Client: My target is a metal-dependent transcriptional regulator from a Thermoplasmatota archaeon, possibly just one domain of it.

Target sequence: MNKETREEYLETLYKLSLKADGKKIKTGEIAEELGVKPPTVTEVLPRLEEEGCLEYRPYQGVKLTGKGLTEGKRIVRTHRVIEVFLDEYFSISGQTLHEKACEMEHIFDLEMINEMCERLGAPEECPHGNEIPPCDIEICPVEGDRD

Starting binder, an 80-residue minibinder: SKALKAIAKLKKKARSNPFSSPGHLEILDSLERHARKMLARASEEDREEQDEMLLHLFEILYDELEIVMEAQEAEAAAAQ

Predicted starting complex, target first:
């Protein structure tokens, strides 16, 4: 499984996990969000489970592990920081902004995106108004859902 | 490396733009430093793929910078 496919799944699963609020994610929801057929999803999920990113049980659905949540959050953060970068330095906006960020997000490592974020002034939202997740998940889960 | 040649070309293009901010040039320097680290850390098996991914990134940025600069040049020419 290539890096792009892996990260697209983890990004999608992270976003869906926020909506599920701790409940398992159905394979049909994953397929719909990614625009792929359900058998494609059921072929990929075991590979991500083997990597320790999720737990998958047929008919019960999917739940991200701590590792999977951390990786998915990083990818969403990377996407949104890239959008600020493109908007600010290249004046790219609208749907083109999202599409370009999608093309780039799988290239950046954590160090690269963290330095970019700092140079952009540590923005809290992307140009579309979505929250940019904090870099370190340990800031978030202390004693529950802290701000 | 194809990616390192591409970022050098992009930085040269950005430096030639009189409307480039110091922040823009500094972030391109940062991208180059990180690209060098990523390529140095990549296994021999992964380095070519990593180089092609970074090349693609810098080509996107070069094309977008070129669009912005062409608009800036046209606006300046019209004002003359």
């Amino acid at each position: 499984m290539n890096k792009e496919t892996r990260e697209e799944y983890l990004e999608t699963l992270y976003k869906l996990s926020l909506k599920a609020d701790g409940k398992k994610i159905k394979t049909g929801e994953i397929a719909e969000e990614l625009g792929v057929k359900p058998p494609t999803v059921t072929e990929v999920l075991p590979r991500l489970e083997e990597e320790g990113c999720l737990e998958y049980r047929p008919y019960q659905g999917v739940k991200l592990t701590g590792k999977g949540l951390t990786e998915g959050k990083r990818i969403v953060r990377t996407h949104r920081v890239i959008e600020v970068f493109l908007d600010e330095y290249f004046s790219i906006s609208g749907q083109t902004l999202h599409e370009k960020a999608c093309e780039m997000e799988h290239i950046f490592d954590l160090e690269m995106i963290n330095e970019m974020c700092e140079r952009l002034g540590a923005p809290e939202e992307c140009p579309h108004g979505n929250e940019i997740p904090p870099c370190d998940i340990e800031i978030c889960p202390v004693e529950g859902d802290r701000d | 490396s194809k990616a390192l040649k591409a970022i050098a070309k992009l930085k040269k293009k950005a430096r030639s733009n009189p409307f480039s901010s110091p922040g823009h040039l500094e972030i391109l320097d940062s991208l180059e430093r990180h690209a060098r680290k990523m390529l140095a850390r990549a296994s021999e098996e992964d380095r070519e793929e990593q180089d092609e991914m970074l090349l693609h990134l810098f080509e996107i940025l070069y094309d977008e910078l070129e669009i912005v600069m062409e608009a800036q040049e046209a606006e300046a020419a019209a004002a003359q």

What is the site like?

Consultant: It is mostly helical. The target offers hydrophobic F85, Y89, F90, M104, I107, F108, M112 and M116, along with charged K100, E103, D109, E111, E115 and R119. The binder meets them with its second and third helices. All structures and binding effects here are computed, not measured. Each mutant is compared with the template, the best design so far.

Client: Is I27->T + L31->Q predicted to bind more weakly than the template, or more strongly?

Consultant: Far more weakly, most likely, and no reliable pose emerges. In the template, I27 rests on target F85, Y89 and M116, and L31 on F108 and M112. Polar replacements probably suit that greasy surface poorly.

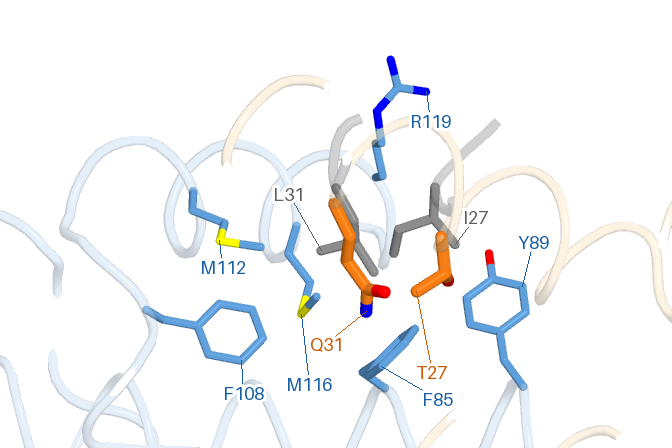
I27->T + L31->Q laid onto the template's pose near target F85, Y89, F108 and M112, with old side chains gray, new ones orange and target residues blue. Only one of the repeated predictions is pictured each time, with dashes for its possible hydrogen bonds; the text goes by what most predictions agree on, which may be fewer bonds.

Client: With H56->L + L61->Y, should we expect improvement?

Consultant: No, expect a large decline. Binder position 56 loses only a faint touch on target E103. Y61 keeps target F85 and F90 but loses M104, so a bulky ring with a hydroxyl may not fit where leucine does.

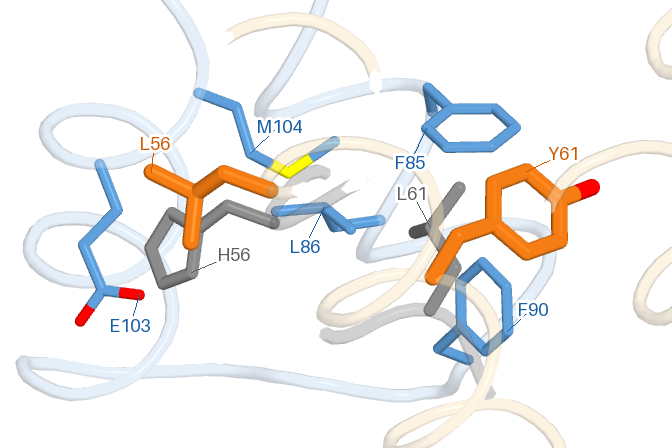
H56->L + L61->Y near target F85, F90, E103 and M104.

Client: Is M53->E + V68->H favourable for binding?

Consultant: Yes, it is predicted to be favourable, and becomes the template. Binder position 53 lies against target I107 either way. V68 touches only target F90, whereas H68 also packs on Y89 and hydrogen-bonds to S91 and the backbone of Y89 and S91. A ring that both packs and bonds plausibly suits this edge, though the two mutations are not separated.

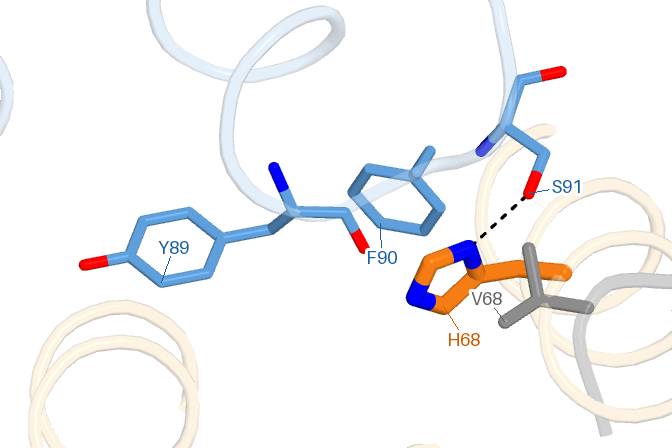
V68->H beside target Y89, F90 and S91.

Client: Suppose we introduce M38->V + L54->Y. What happens to predicted binding?

Consultant: It would probably weaken greatly. M38 lies against target D109, which the shorter valine hardly reaches, and Y54 only grazes target I107, as leucine does. Binder L31, E53 and H68 also shed contacts, suggesting a wider disturbance.

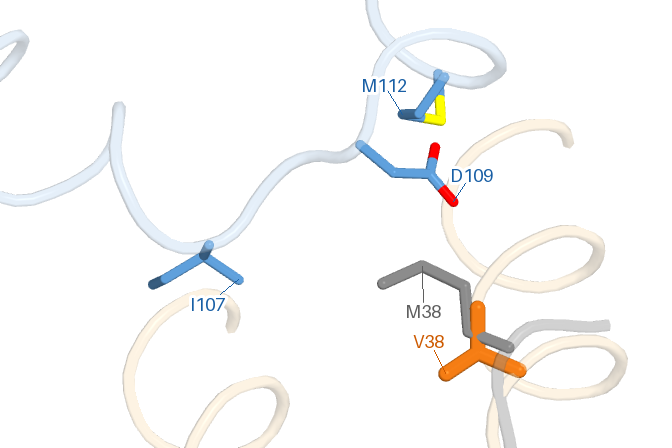
M38->V near target I107, D109 and M112.

Client: Would M38->R + I67->K be expected to bind more weakly or more strongly?

Consultant: More strongly, most likely, so both mutations join the template. R38 forms a salt bridge with target D109 and a hydrogen bond to the I107 backbone. K67 comes near the like-charged target K100, while binder H68 trades its S91 bonds for one to the F90 backbone. Arginine's reach and charge seem the likelier source of the gain.

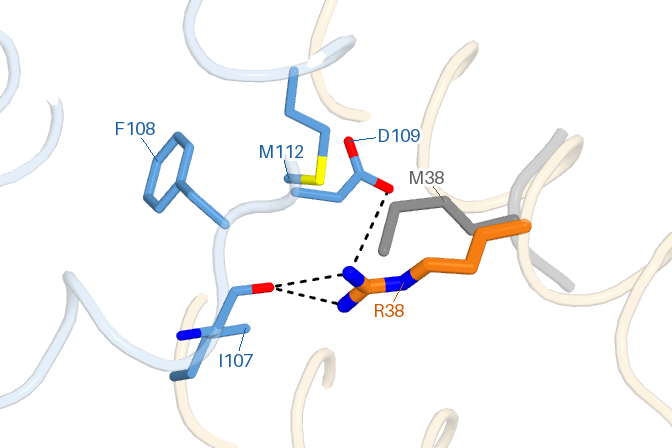
M38->R beside target I107, F108 and D109.

Client: Should R33->N + E64->Y improve the binder?

Consultant: No, expect a steep drop. N33 gives up the salt bridge to target E115. Y64 adds packing on target L86 and M104 but cannot pair with K100 as glutamate does, and binder R38 loses its bridge too. Extra packing apparently does not replace those charge pairs.

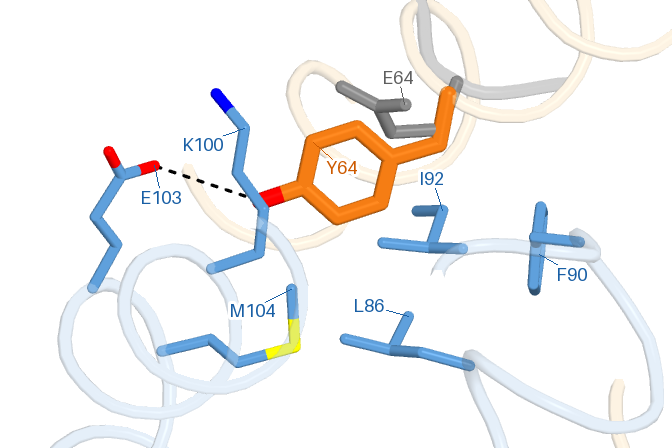
E64->Y among target L86, F90, I92, K100 and M104.

Client: Is R38->K + L61->R a favourable change?

Consultant: No, it is predicted to be highly unfavourable, with no dependable pose. Lysine keeps the positive charge facing target D109, but R61 would put a charge among target F85, F90 and M104. I suspect that burial more.

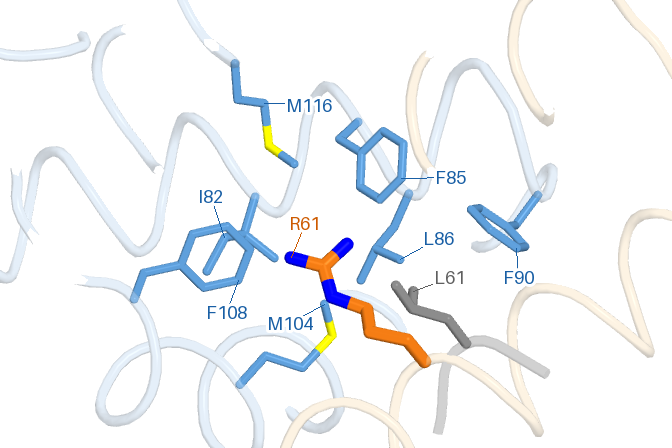
L61->R laid onto the template's pose among target F85, F90 and M104.

Client: What would H34->I + L61->I do to modelled binding?

Consultant: It would probably weaken. I34 still packs on target E111 and M112 but cannot make histidine's hydrogen bond to E115. I61 keeps leucine's partners, although its different branching could matter too.

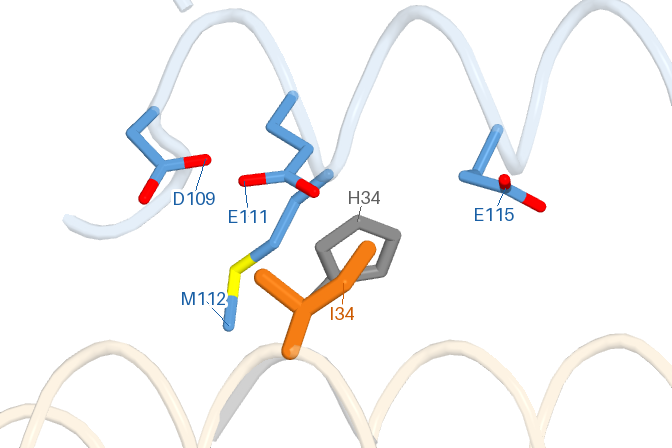
H34->I near target E111, M112 and E115.

Client: Is H24->G + H34->N predicted to be weaker or stronger?

Consultant: Probably neither; roughly equal. G24 gives up most of the packing on target Y89 and F90. N34 loses target E111 but keeps M112 and the hydrogen bond to E115, which may matter more than the ring.

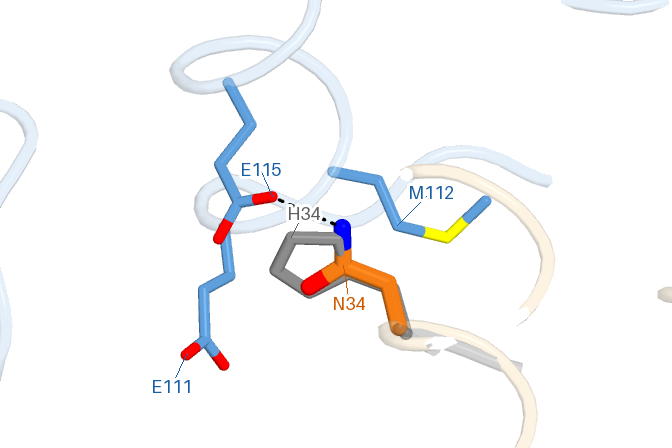
H34->N near target E111, M112 and E115.

Client: If we introduce I27->V + I60->K, should we expect improvement?

Consultant: No, expect a decline. V27 keeps target F85 and gains M116 but loses Y89, R119 and L120. K60 swaps packing on target M104 for a salt bridge to E103. The new bridge seemingly fails to repay the lost hydrophobic cover.

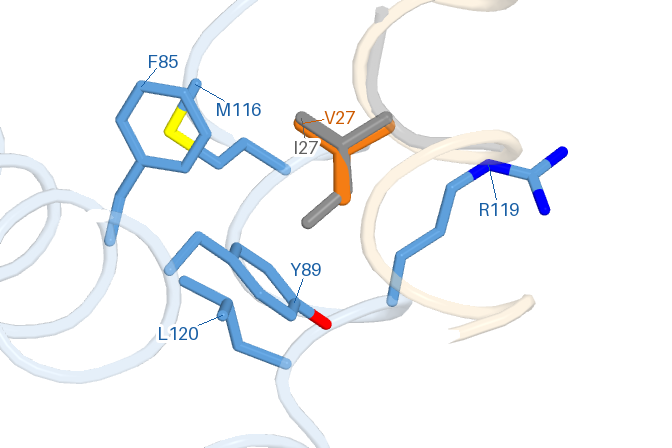
I27->V near target F85, Y89, M116, R119 and L120.

Client: Is H34->R + R41->K favourable?

Consultant: It is predicted to be neutral. R34 keeps histidine's packing and forms salt bridges with target E111 and E115, while K41 loses arginine's bridge to E111. The gain and loss may cancel.

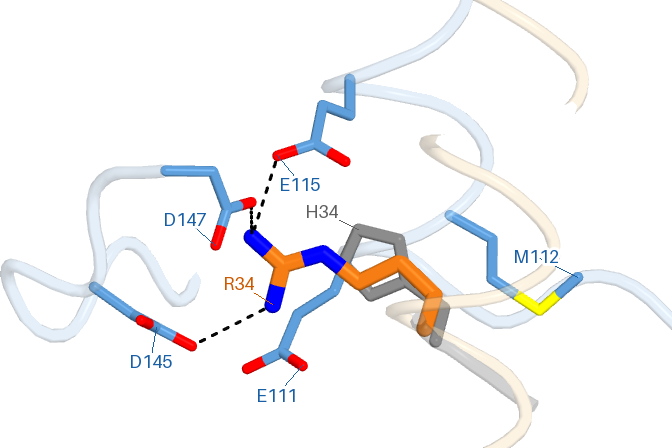
H34->R beside target E111, M112 and E115.

Client: Suppose we make K5->A + H24->G. What follows?

Consultant: Little change in binding is expected. Binder position 5 has no lasting target contact either way, and G24 again just brushes target Y89. Two neutral mutants now suggest that H24's packing is dispensable.

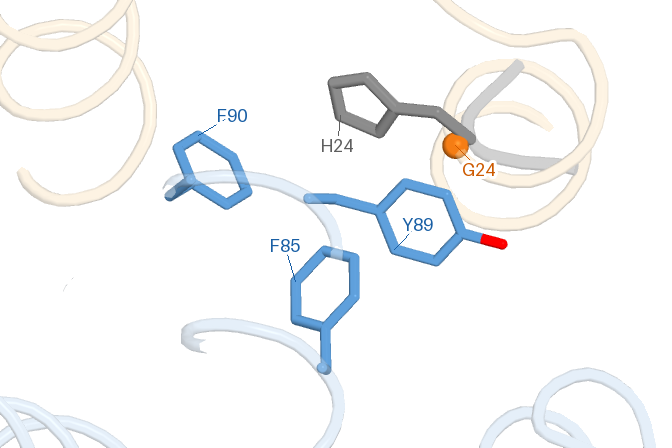
H24->G near target F85, Y89 and F90.

Client: Is R41->I + L61->R predicted to bind more weakly or more strongly?

Consultant: Much more weakly, most likely, with no trustworthy pose. Isoleucine cannot form R41's bridge to target E111, and R61 again brings charge to the hydrophobic patch. Both arginine-61 mutants lose the pose, which points to that shared mutation.

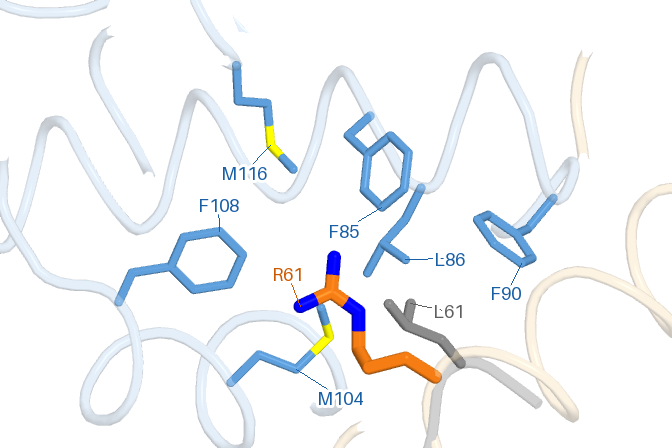
L61->R laid onto the template's pose near target F85, F90, M104 and F108.

Client: Should we expect S21->L + R38->Y to help?

Consultant: No, expect a large decline. L21, in a binder loop, gains packing on target Y89. Y38, however, loses both the bridge to target D109 and the bond to the I107 backbone. Like valine, it scarcely meets D109, which may explain the drop.

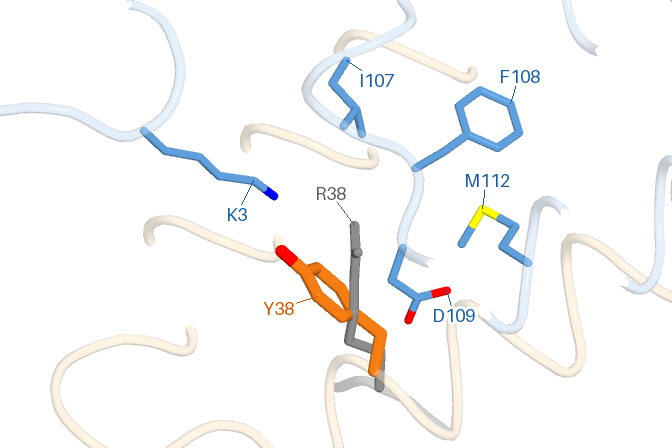
R38->Y near target I107, F108 and D109.

Client: Is E64->Q + L65->Y favourable?

Consultant: No, it is predicted to be strongly unfavourable. Q64 keeps its packing on target F90, I92 and K100 but lacks the salt bridge, and Y65 meets F90 as leucine does. Both replacements of E64 forfeit that bridge, suggesting its charge matters, though tyrosine's bulk may contribute here.

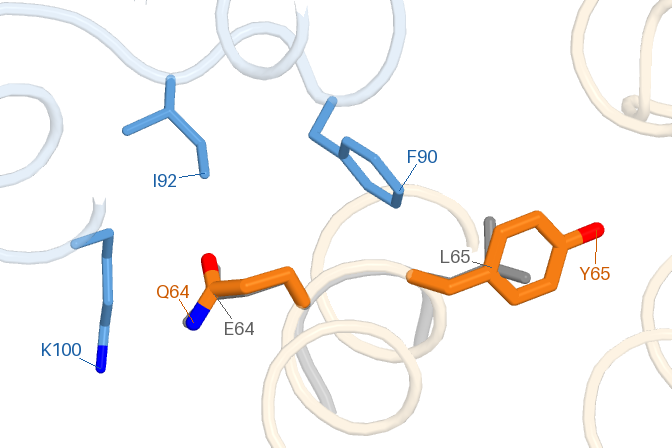
E64->Q + L65->Y near target F90, I92 and K100.

Client: What would happen with L31->F + L54->I?

Consultant: Binding is predicted to weaken sharply. F31 adds target F85 and M112 to leucine's F108 and M116, while I54 loses only faint contacts. The contacts alone do not explain this; the larger ring may push the helices out of place.

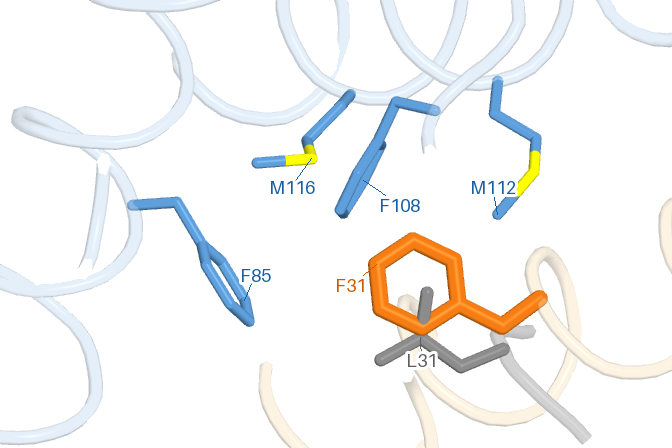
L31->F among target F85, F108, M112 and M116.

Client: Would R33->H + H34->W be expected to come out weaker or stronger?

Consultant: Weaker, most likely. H33 loses the bridge to target E115. W34 leaves target E111 and E115 for F108 and D109, hydrogen-bonding to the latter. Losing both links to E115 plausibly outweighs the new contacts.

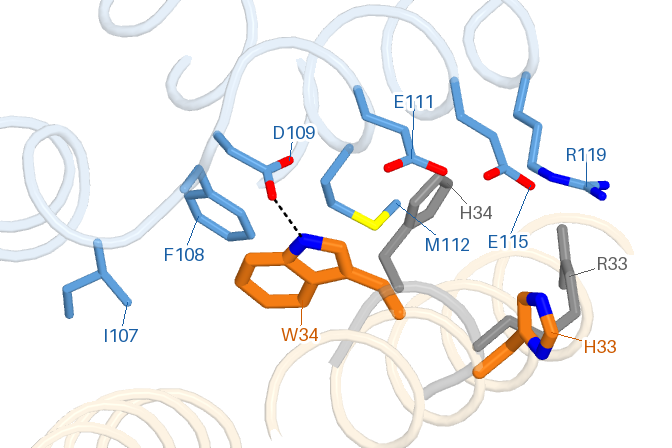
R33->H + H34->W near target F108, D109, E111 and E115.

Client: Which design is best overall?

Consultant: The one carrying M38->R + M53->E + I67->K + V68->H. Its modelled interface is confident, and it is predicted to bind far better than the starting design.

Final sequence: SKALKAIAKLKKKARSNPFSSPGHLEILDSLERHARKRLARASEEDREEQDEELLHLFEILYDELEKHMEAQEAEAAAAQ

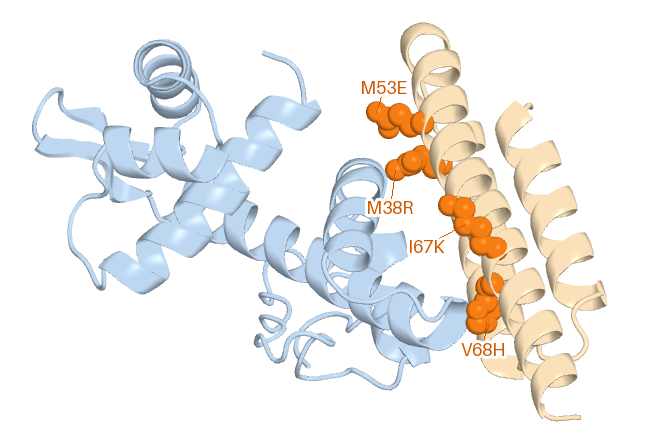
The final complex, with the target pale blue, the binder pale orange and side chains that differ from the start as orange spheres.

Client: So what does this target want from a binder?

Consultant: The predictions favor a hydrophobic centre with matched polar groups around it, though paired mutations leave individual credit uncertain. Keep medium-sized aliphatic side chains, binder I27, L31 and L61, against target F85, Y89, F90, M104, F108 and M116.

Around them, the predictions favor binder R38 for target D109 and the I107 backbone, E64 for target K100, and H68 for the edge at target Y89 and F90. Target E115 appears to want binder R33 and a hydrogen-bond donor at 34, where histidine, asparagine and arginine all serve. Binder positions 5 and 24 look tolerant.

Avoid charge, polar groups or large rings in the centre, and avoid trading the salt bridges at binder 38 and 64 for extra packing.